The binder covers a largely hydrophobic surface on a sensory histidine kinase/response regulator from Legionella. One side of the patch is a helix, and the other is a proline-containing loop that runs into a second helix. The binder meets it with two helices and a small pair of strands. All structures and changes in binding described here come from computation, not from measurement.

Target sequence: MSHSQLLIVEDDFVCQHIYLSLLNEYQPVLAATAAEALDCLSRQPFHCILLDLGLPDKPGEELLPLIRSNPLNGNTPVIVISAHVDEVLGQQCLSLGANHIYTKPLLPAMLRRMVENVLVH

Starting binder, the initial lead: MRKLKKAIKKNKKKAKKYESKELISFVEYAELYASGEPFYNENNEEVYASEEDADIMADILSEFGEKYVEKIKKERANQ

In silico complex, binder last:
Amino acid sequence: MSHSQLLIVEDDFVCQHIYLSLLNEYQPVLAATAAEALDCLSRQPFHCILLDLGLPDKPGEELLPLIRSNPLNGNTPVIVISAHVDEVLGQQCLSLGANHIYTKPLLPAMLRRMVENVLVH
Amino acid sequence: MRKLKKAIKKNKKKAKKYESKELISFVEYAELYASGEPFYNENNEEVYASEEDADIMADILSEFGEKYVEKIKKERANQ
């Protein structure tokens, strides 16, 4: 309700539970669809967005231009995490405004460090 | 990896006992971290799960398994 630092956009329940458990200290907000993510983005600024590309309602990379034009979150760091990111899609996401691209599965310690680096200092 | 392999074995048994597709999915995901197969960093370089990674996954899997079994028990008690 008050200041959440992370938005997690992820529809897969295993990944949701992993990210929520791993990143609980940042009081993350979860969006399971692109539509839910856009609603969250309209309500508050975030310090970091974790974005899965395989969303049920639209391709997650389509959110990137919408995030960059969002009045509250246009400069918010975006970390893309997806099972099916090849070099071409990864470069497309970077050009659309993503800051980091990772292929699933991620190492938990690596994800924690990456989020810490983005959120702190 | 001992902690993770124990958690996997334990939660596989739970998943069969309670016929849980969700717990099966979680166990299969956790098995990736005990497989010895590479993961990839931001630069697409091969990296491998550490003991810290495996311990974290073991704890998460065990927590999920406990909570999910409690959910199923409550659902069966309401039938």

What does Phe26→Glu/Phe39→Val/Asp53→Glu do? Binder Phe26 rests on target Val14, His17 and Ile18, and Phe39 on target Pro105, Leu106 and Leu107. Asp53 touches target Leu107 and Pro108 and hydrogen-bonds to the Ala109 backbone.

Result: The variant ranks worse. Glu53 keeps the hydrogen bond, but Glu26 reaches only Val14 and Val39 loses Leu106. Giving up two aromatic rings probably leaves greasy surface uncovered.

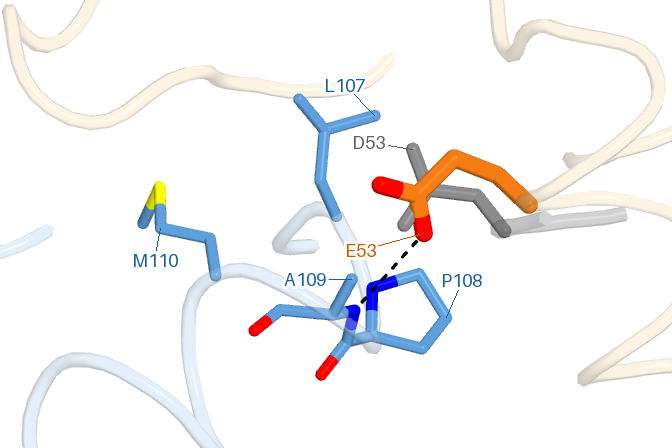
Asp53→Glu beside target Leu107, Pro108 and Ala109, with the old side chain gray, the new one orange and target residues blue. Each close-up shows one of several predicted models, with close polar atoms joined by dashes; the text counts only contacts that most of the models share.

How about Arg2→Lys/Lys6→Arg/Glu19→Gly? These binder residues, in the first helix and a loop, make no steady contact with the target.

Result: The ranking is essentially unchanged, and the current lead stays. The replacements also sit clear of the interface.

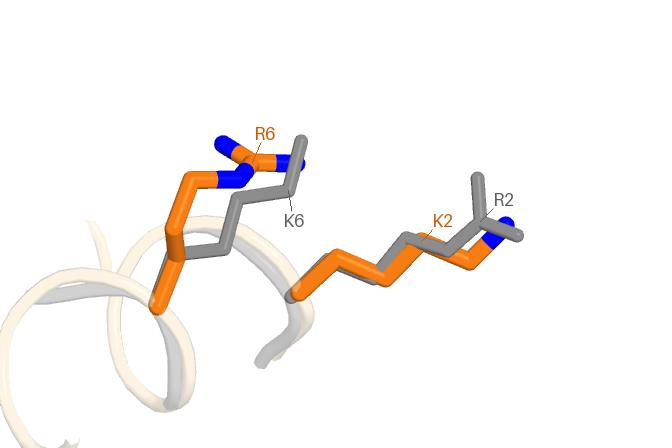
Arg2→Lys and Lys6→Arg, with no target residue near enough to draw.

What happens with Ser25→Val/Phe26→Leu/Met57→Tyr? Binder Ser25 touches target Phe13, Phe26 lies along the same target helix, and Met57 bridges target Ile18 and Pro108.

Result: The modelled interaction gets much weaker. Val25 shifts to Val14, Leu26 misses His17, and Tyr57 loses Pro108. A rigid ring may fit poorly where flexible methionine spans both sides of the patch.

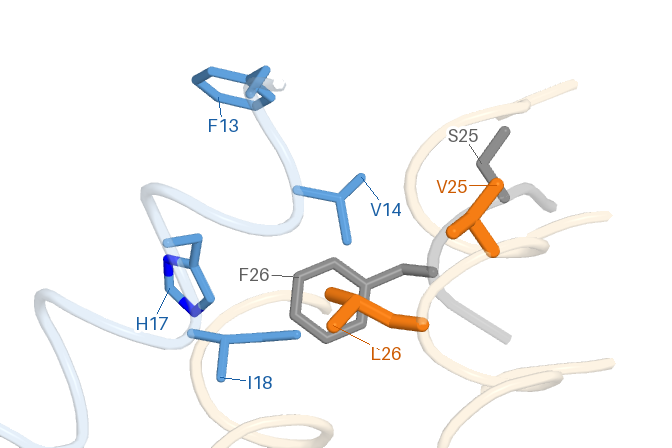
Phe26→Leu and Ser25→Val near target Phe13, Val14, His17 and Ile18.

And Glu22→Met/Met57→Tyr? Binder Glu22 leans on target Phe13, while Met57 sits between target Ile18 and Pro108.

Result: This ranks far worse. Met22 still touches Phe13, but Tyr57 again misses Pro108, making it the likelier cause.

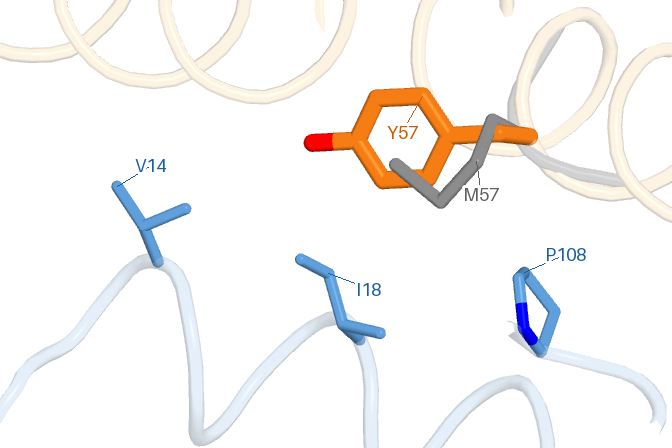
Met57→Tyr with target Val14, Ile18 and Pro108.

What comes of Phe26→Arg/Tyr33→Arg/Val47→Ala? Binder Phe26 covers target Val14, His17 and Ile18, and Val47 meets target Leu107. Tyr33 lies along target Leu106, Leu107 and Pro108, hydrogen-bonding to the Leu106 backbone.

Result: The variant ranks much worse, with no reliable placement on the target. Charged arginines are plausibly poor substitutes for rings on a hydrophobic surface.

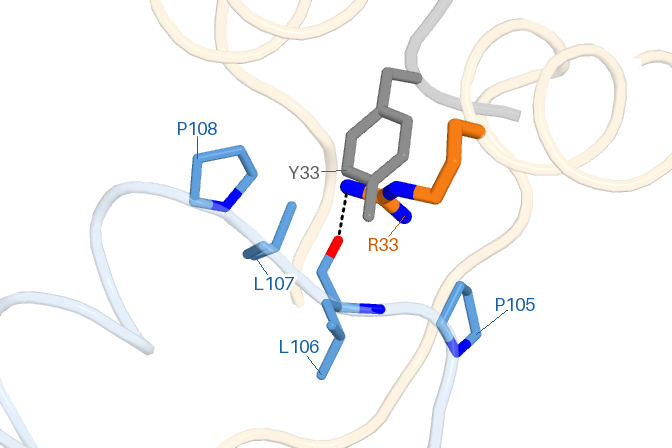
Tyr33→Arg beside target Pro105, Leu106, Leu107 and Pro108.

How does Tyr29→Trp/Leu32→Phe/Glu42→Asp fare? Binder Tyr29 contacts target Val14, Cys15 and Ile18, and Leu32 touches target Pro105. Glu42, in a loop, hydrogen-bonds to target His100 and brushes Tyr102.

Result: The modelled interaction weakens. Trp29 trades Val14 and Cys15 for Pro105, Phe32 stays on Pro105, and Asp42 bonds to Tyr102. Binder Met57 also loses Ile18, so the larger rings may disturb the fit.

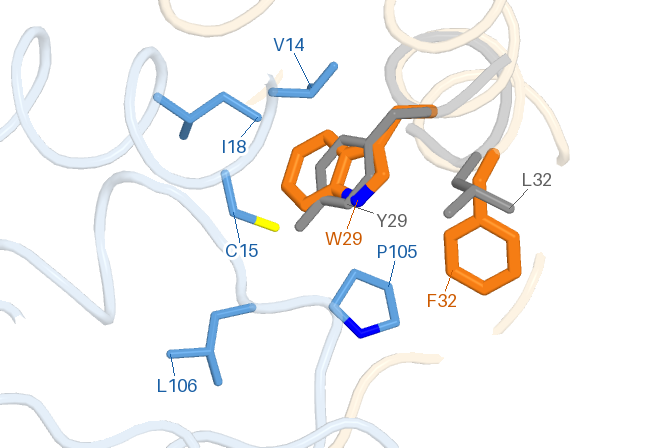
Tyr29→Trp and Leu32→Phe among target Val14, Cys15, Ile18 and Pro105.

What about Asp53→Leu/Phe64→Leu? Binder Asp53 bonds to the target Ala109 backbone, and Phe64 rests against target Phe13 and His17.

Result: It ranks far worse, and the complex cannot be modelled with confidence. Leucine's side chain offers neither a hydrogen bond nor an aromatic face, and either loss could matter.

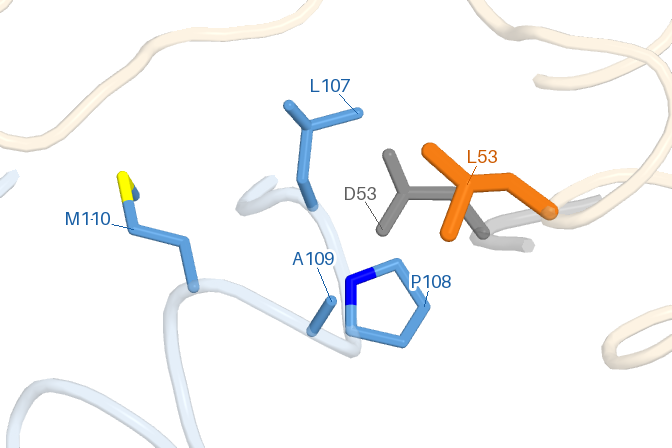
Asp53→Leu near target Leu107, Pro108 and Ala109.

Where does Glu42→Ile/Ile60→Val/Tyr68→Glu land? Binder Glu42 contacts target His100 and Tyr102, Ile60 touches target Ile18 and Ser21, and Tyr68 has no regular partner.

Result: It ranks about level with the current lead, which stays. Val60 keeps isoleucine's contacts, and Ile42 moves to target Ile101. The bond to His100 appears dispensable, although a new one from binder Tyr40's backbone to target Thr103 may compensate.

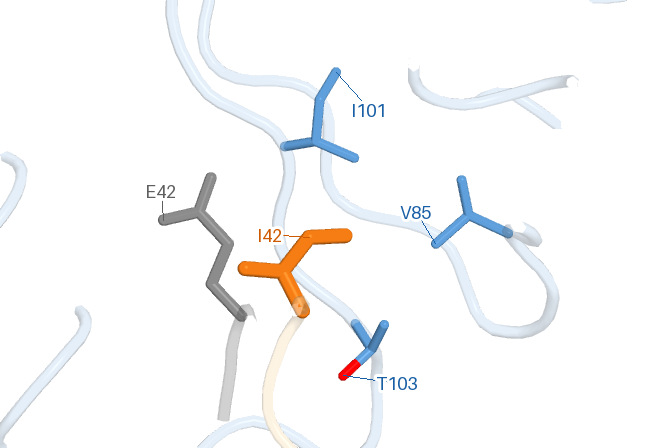
Glu42→Ile near target Val85, Ile101 and Thr103, with the old binder laid onto the new pose.

What does Glu42→Ala/Ile60→Leu bring? Again the starting contacts are binder Glu42 with target His100 and Tyr102, and Ile60 with target Ile18 and Ser21.

Result: This one ranks worse. Ala42 keeps only Tyr102, and Leu60 exchanges Ser21 for target Leu22. Position 60 may prefer the branching near the backbone that isoleucine and valine share, though neither substitution is isolated.

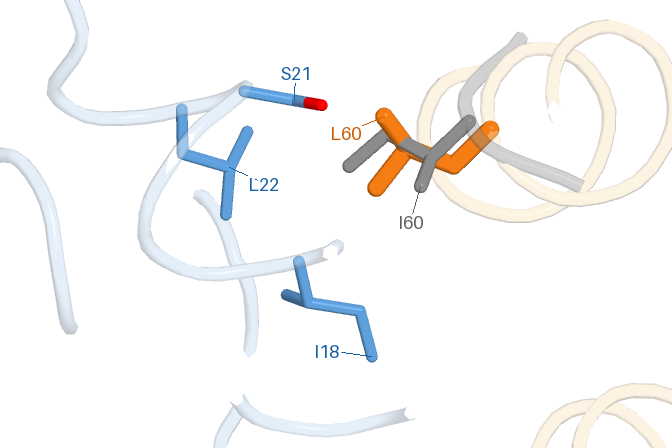
Ile60→Leu against target Ile18, Ser21 and Leu22.

How does Glu22→Ser/Phe39→Leu compare? Binder Glu22 touches target Phe13, and Phe39, on a strand, covers target Pro105, Leu106 and Leu107.

Result: The modelled interaction gets weaker. Ser22 retains Phe13, while Leu39 misses Leu106, as valine did. A flat ring may cover this loop more fully.

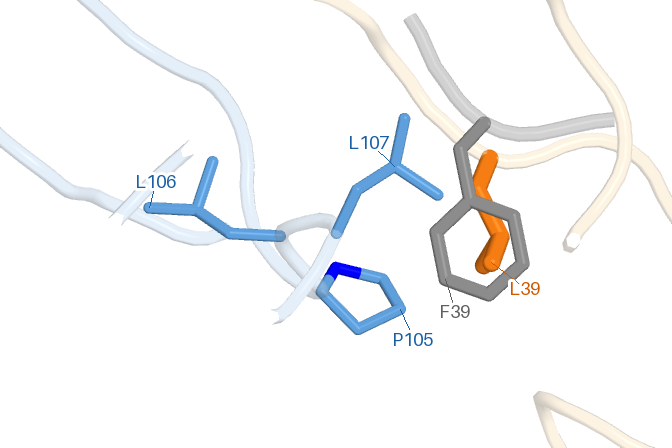
Phe39→Leu over target Pro105, Leu106 and Leu107.

What follows from Val47→Met/Asp53→Trp? Both binder residues touch target Leu107, and Asp53 also contacts Pro108 and bonds to the Ala109 backbone.

Result: The ranking is far worse. Met47 holds on to Leu107, and Trp53 reaches target Pro108, Ala109 and Arg112, but the hydrogen bond is gone. Ala109 lies near the start of a helix, where exposed backbone NH groups suit a carboxylate, and added bulk probably cannot replace that pairing.

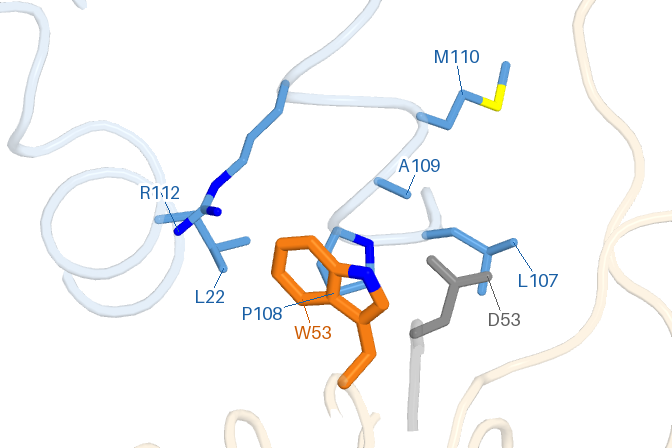
Asp53→Trp near target Pro108, Ala109 and Arg112.

What is the effect of Asn41→Asp/Val47→Thr? On the binder's strands, Asn41 touches target Met110 and Val47 touches target Leu107.

Result: The ranking hardly moves, so the pair is not kept. Both contacts become marginal, while binder Asn44 gains hydrogen bonds to target Thr103 and the Ile101 backbone. Gains and losses may cancel.

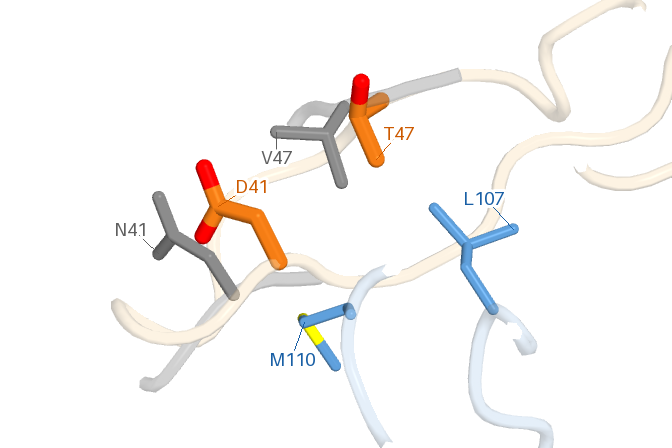
Asn41→Asp and Val47→Thr beside target Leu107 and Met110.

And Glu22→Met/Asp53→Tyr/Met57→Gln? Binder Glu22 meets target Phe13, Asp53 bonds to target Ala109, and Met57 links target Ile18 and Pro108.

Result: The variant ranks much worse, and its position on the target is uncertain. Removing the carboxylate at 53 and putting a polar amide between hydrophobic residues are both plausible causes.

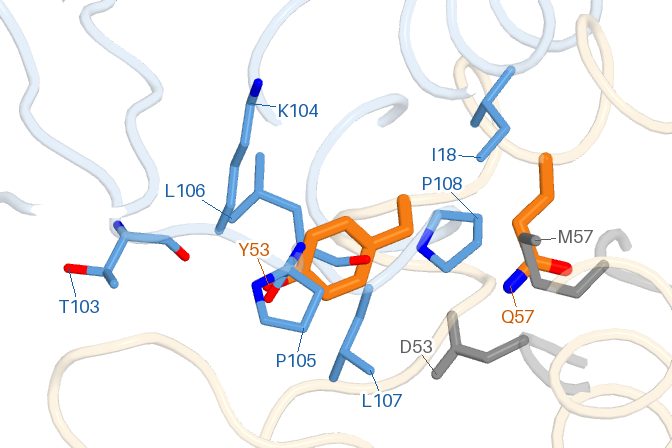
Asp53→Tyr and Met57→Gln near target Ile18, Leu107 and Pro108, with the variant laid onto the earlier pose.

What does Phe39→Tyr/Tyr48→Thr/Asp53→Leu do? Binder Phe39 covers target Pro105 through Leu107, Tyr48 grazes Leu107, and Asp53 bonds to target Ala109.

Result: It ranks far worse, without a dependable model of the complex. Leu53 accompanied the same outcome earlier, so little can be concluded about the other substitutions.

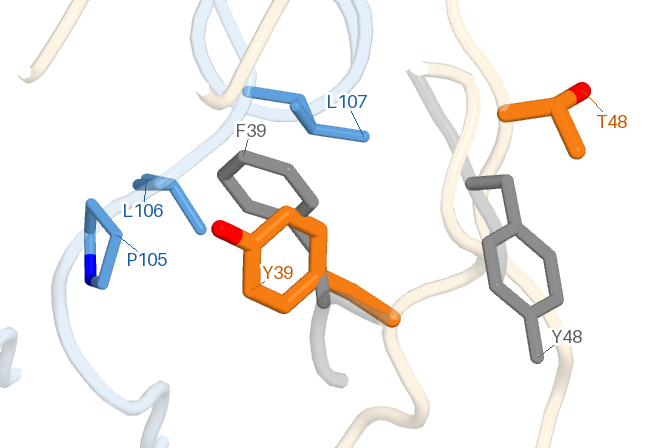
Phe39→Tyr and Tyr48→Thr by target Pro105, Leu106 and Leu107.

How about Phe39→Trp/Met57→Val? Binder Phe39 lies on target Pro105 through Leu107, and Met57 spans target Ile18 and Pro108.

Result: The modelled interaction becomes far weaker. Trp39 keeps phenylalanine's partners, but Val57 loses Ile18. Tyrosine at 57 lost the opposite partner, suggesting that this position needs to reach both.

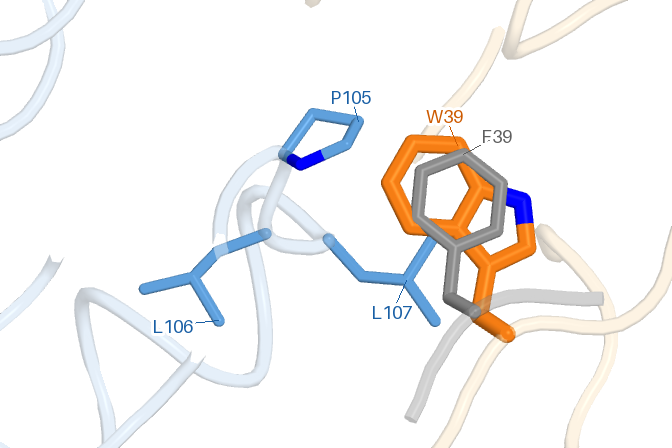
Phe39→Trp over target Pro105, Leu106 and Leu107.

What happens with Tyr33→Lys/Asp53→Glu? These binder residues hydrogen-bond to the target backbone, at Leu106 and Ala109 respectively, and both touch Leu107 and Pro108.

Result: This variant ranks far worse. Glu53 preserves its bond but loses Pro108, while Lys33 touches only Pro105. Losing tyrosine's combined packing and hydrogen bond is probably costly, and glutamate's extra length may contribute.

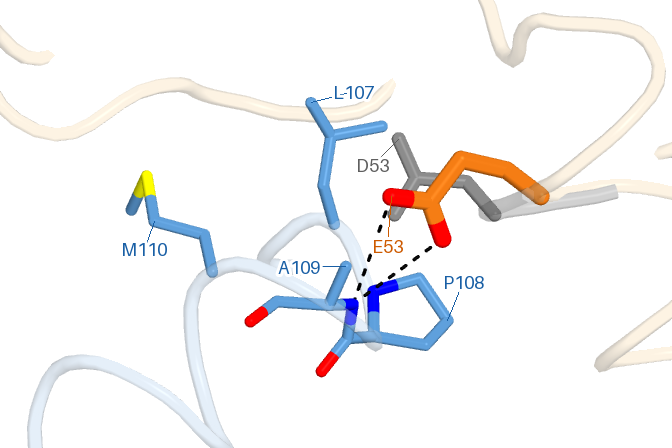
Asp53→Glu beside target Leu107, Pro108 and Ala109.

Where does Glu42→Thr/Asp53→Phe land? Binder Glu42 bonds to target His100, and Asp53 to the target Ala109 backbone.

Result: It falls far down the ranking, with no trustworthy binding geometry. Since position 42 has tolerated isoleucine, suspicion rests mainly on Phe53.

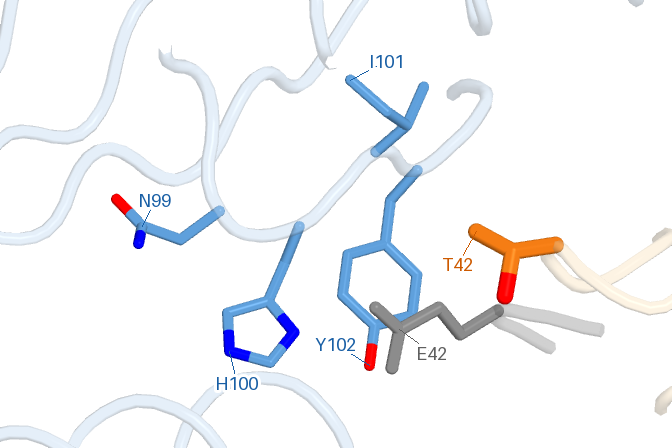
Glu42→Thr near target His100, Ile101 and Tyr102, with the variant laid onto the earlier pose.

What comes of Ser25→Gln/Ile56→Thr? Binder Ser25 touches target Phe13, and Ile56, in the third helix, touches target Pro108.

Result: The variant ranks better and becomes the current lead, carrying both substitutions forward. Each residue keeps its partner. Binder Ile60 adds target Leu22, but it also does so in weaker-ranking variants, so the contacts do not explain the gain.

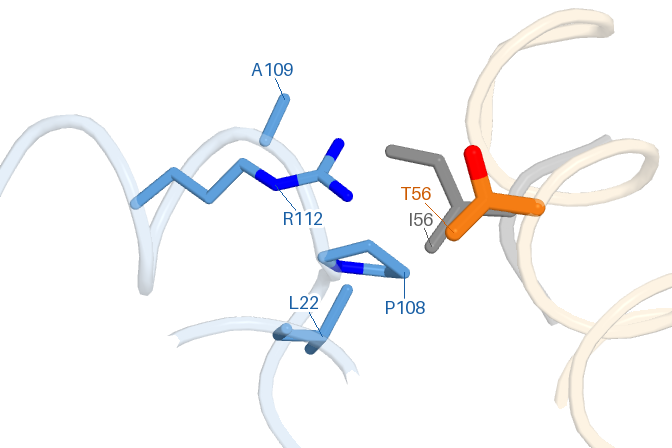
Ile56→Thr near target Leu22, Pro108, Ala109 and Arg112.

What does Asn41→Asp/Val47→Thr/Ala49→Ile do? In the current lead, binder Asn41 grazes target Tyr102 and Met110, Val47 touches target Leu107, and Ala49, in a loop, only just reaches Leu107.

Result: The modelled interaction gets stronger, and all three substitutions are kept. Asp41 and Thr47 make only faint contact, but Ile49 settles against Leu107, and binder Glu42 swaps its His100 bond for a salt bridge with target Arg113. The first two substitutions were neutral on the earlier lead, which points to Ile49's hydrophobic reach, although the changed background leaves some doubt.

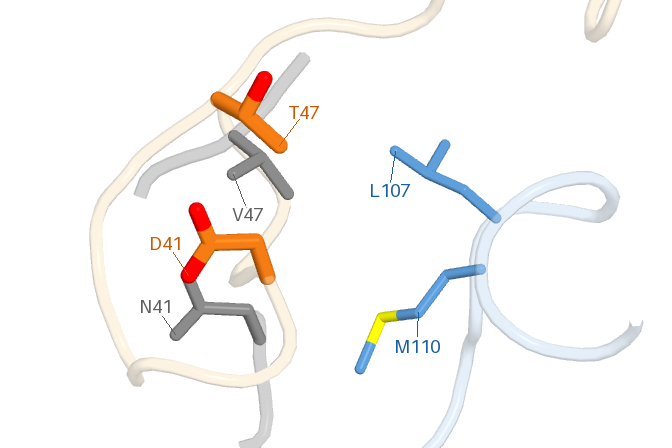
Asn41→Asp and Val47→Thr near target Leu107 and Met110.

This last variant is the best overall. It combines Ser25→Gln/Asn41→Asp/Val47→Thr/Ala49→Ile/Ile56→Thr, ranks far better than the start, and has a confidently predicted interface.

Final binder: MRKLKKAIKKNKKKAKKYESKELIQFVEYAELYASGEPFYDENNEETYISEEDADTMADILSEFGEKYVEKIKKERANQ

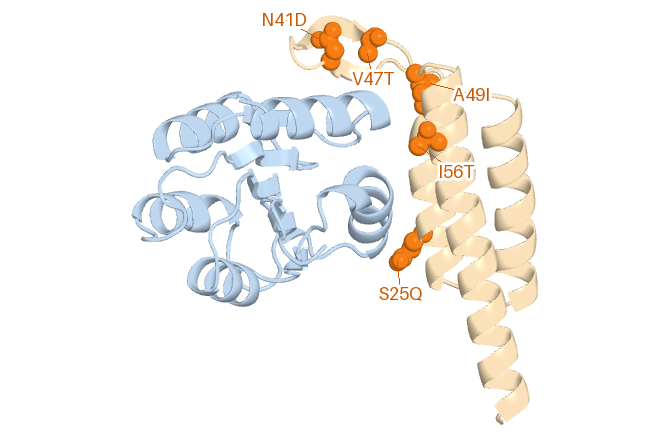
The final complex, with the target pale blue, the binder pale orange and the changed side chains as orange spheres.

So what does this target want? Bearing in mind that substitutions always came in groups, the predictions favor aromatic cover on the target helix from Phe13 to Ile18, supplied by binder Phe26, Tyr29 and Phe64, with isoleucine or valine at 60. Along the target's Pro105 to Leu107 loop, they favor binder Leu32, Phe39, Ile49 and a Tyr33 that bonds to the backbone. The clearest preferences are a short carboxylate at binder position 53, facing the target Ala109 backbone, and a flexible methionine at 57, bridging target Ile18 and Pro108.

Polar side chains are accommodated at binder positions 25, 41, 47 and 56. The predictions argue against charges in place of the central rings, larger rings at 29 and 32 together, hydrophobic or aromatic residues at 53, and replacements at 57 that cannot span both sides of the patch.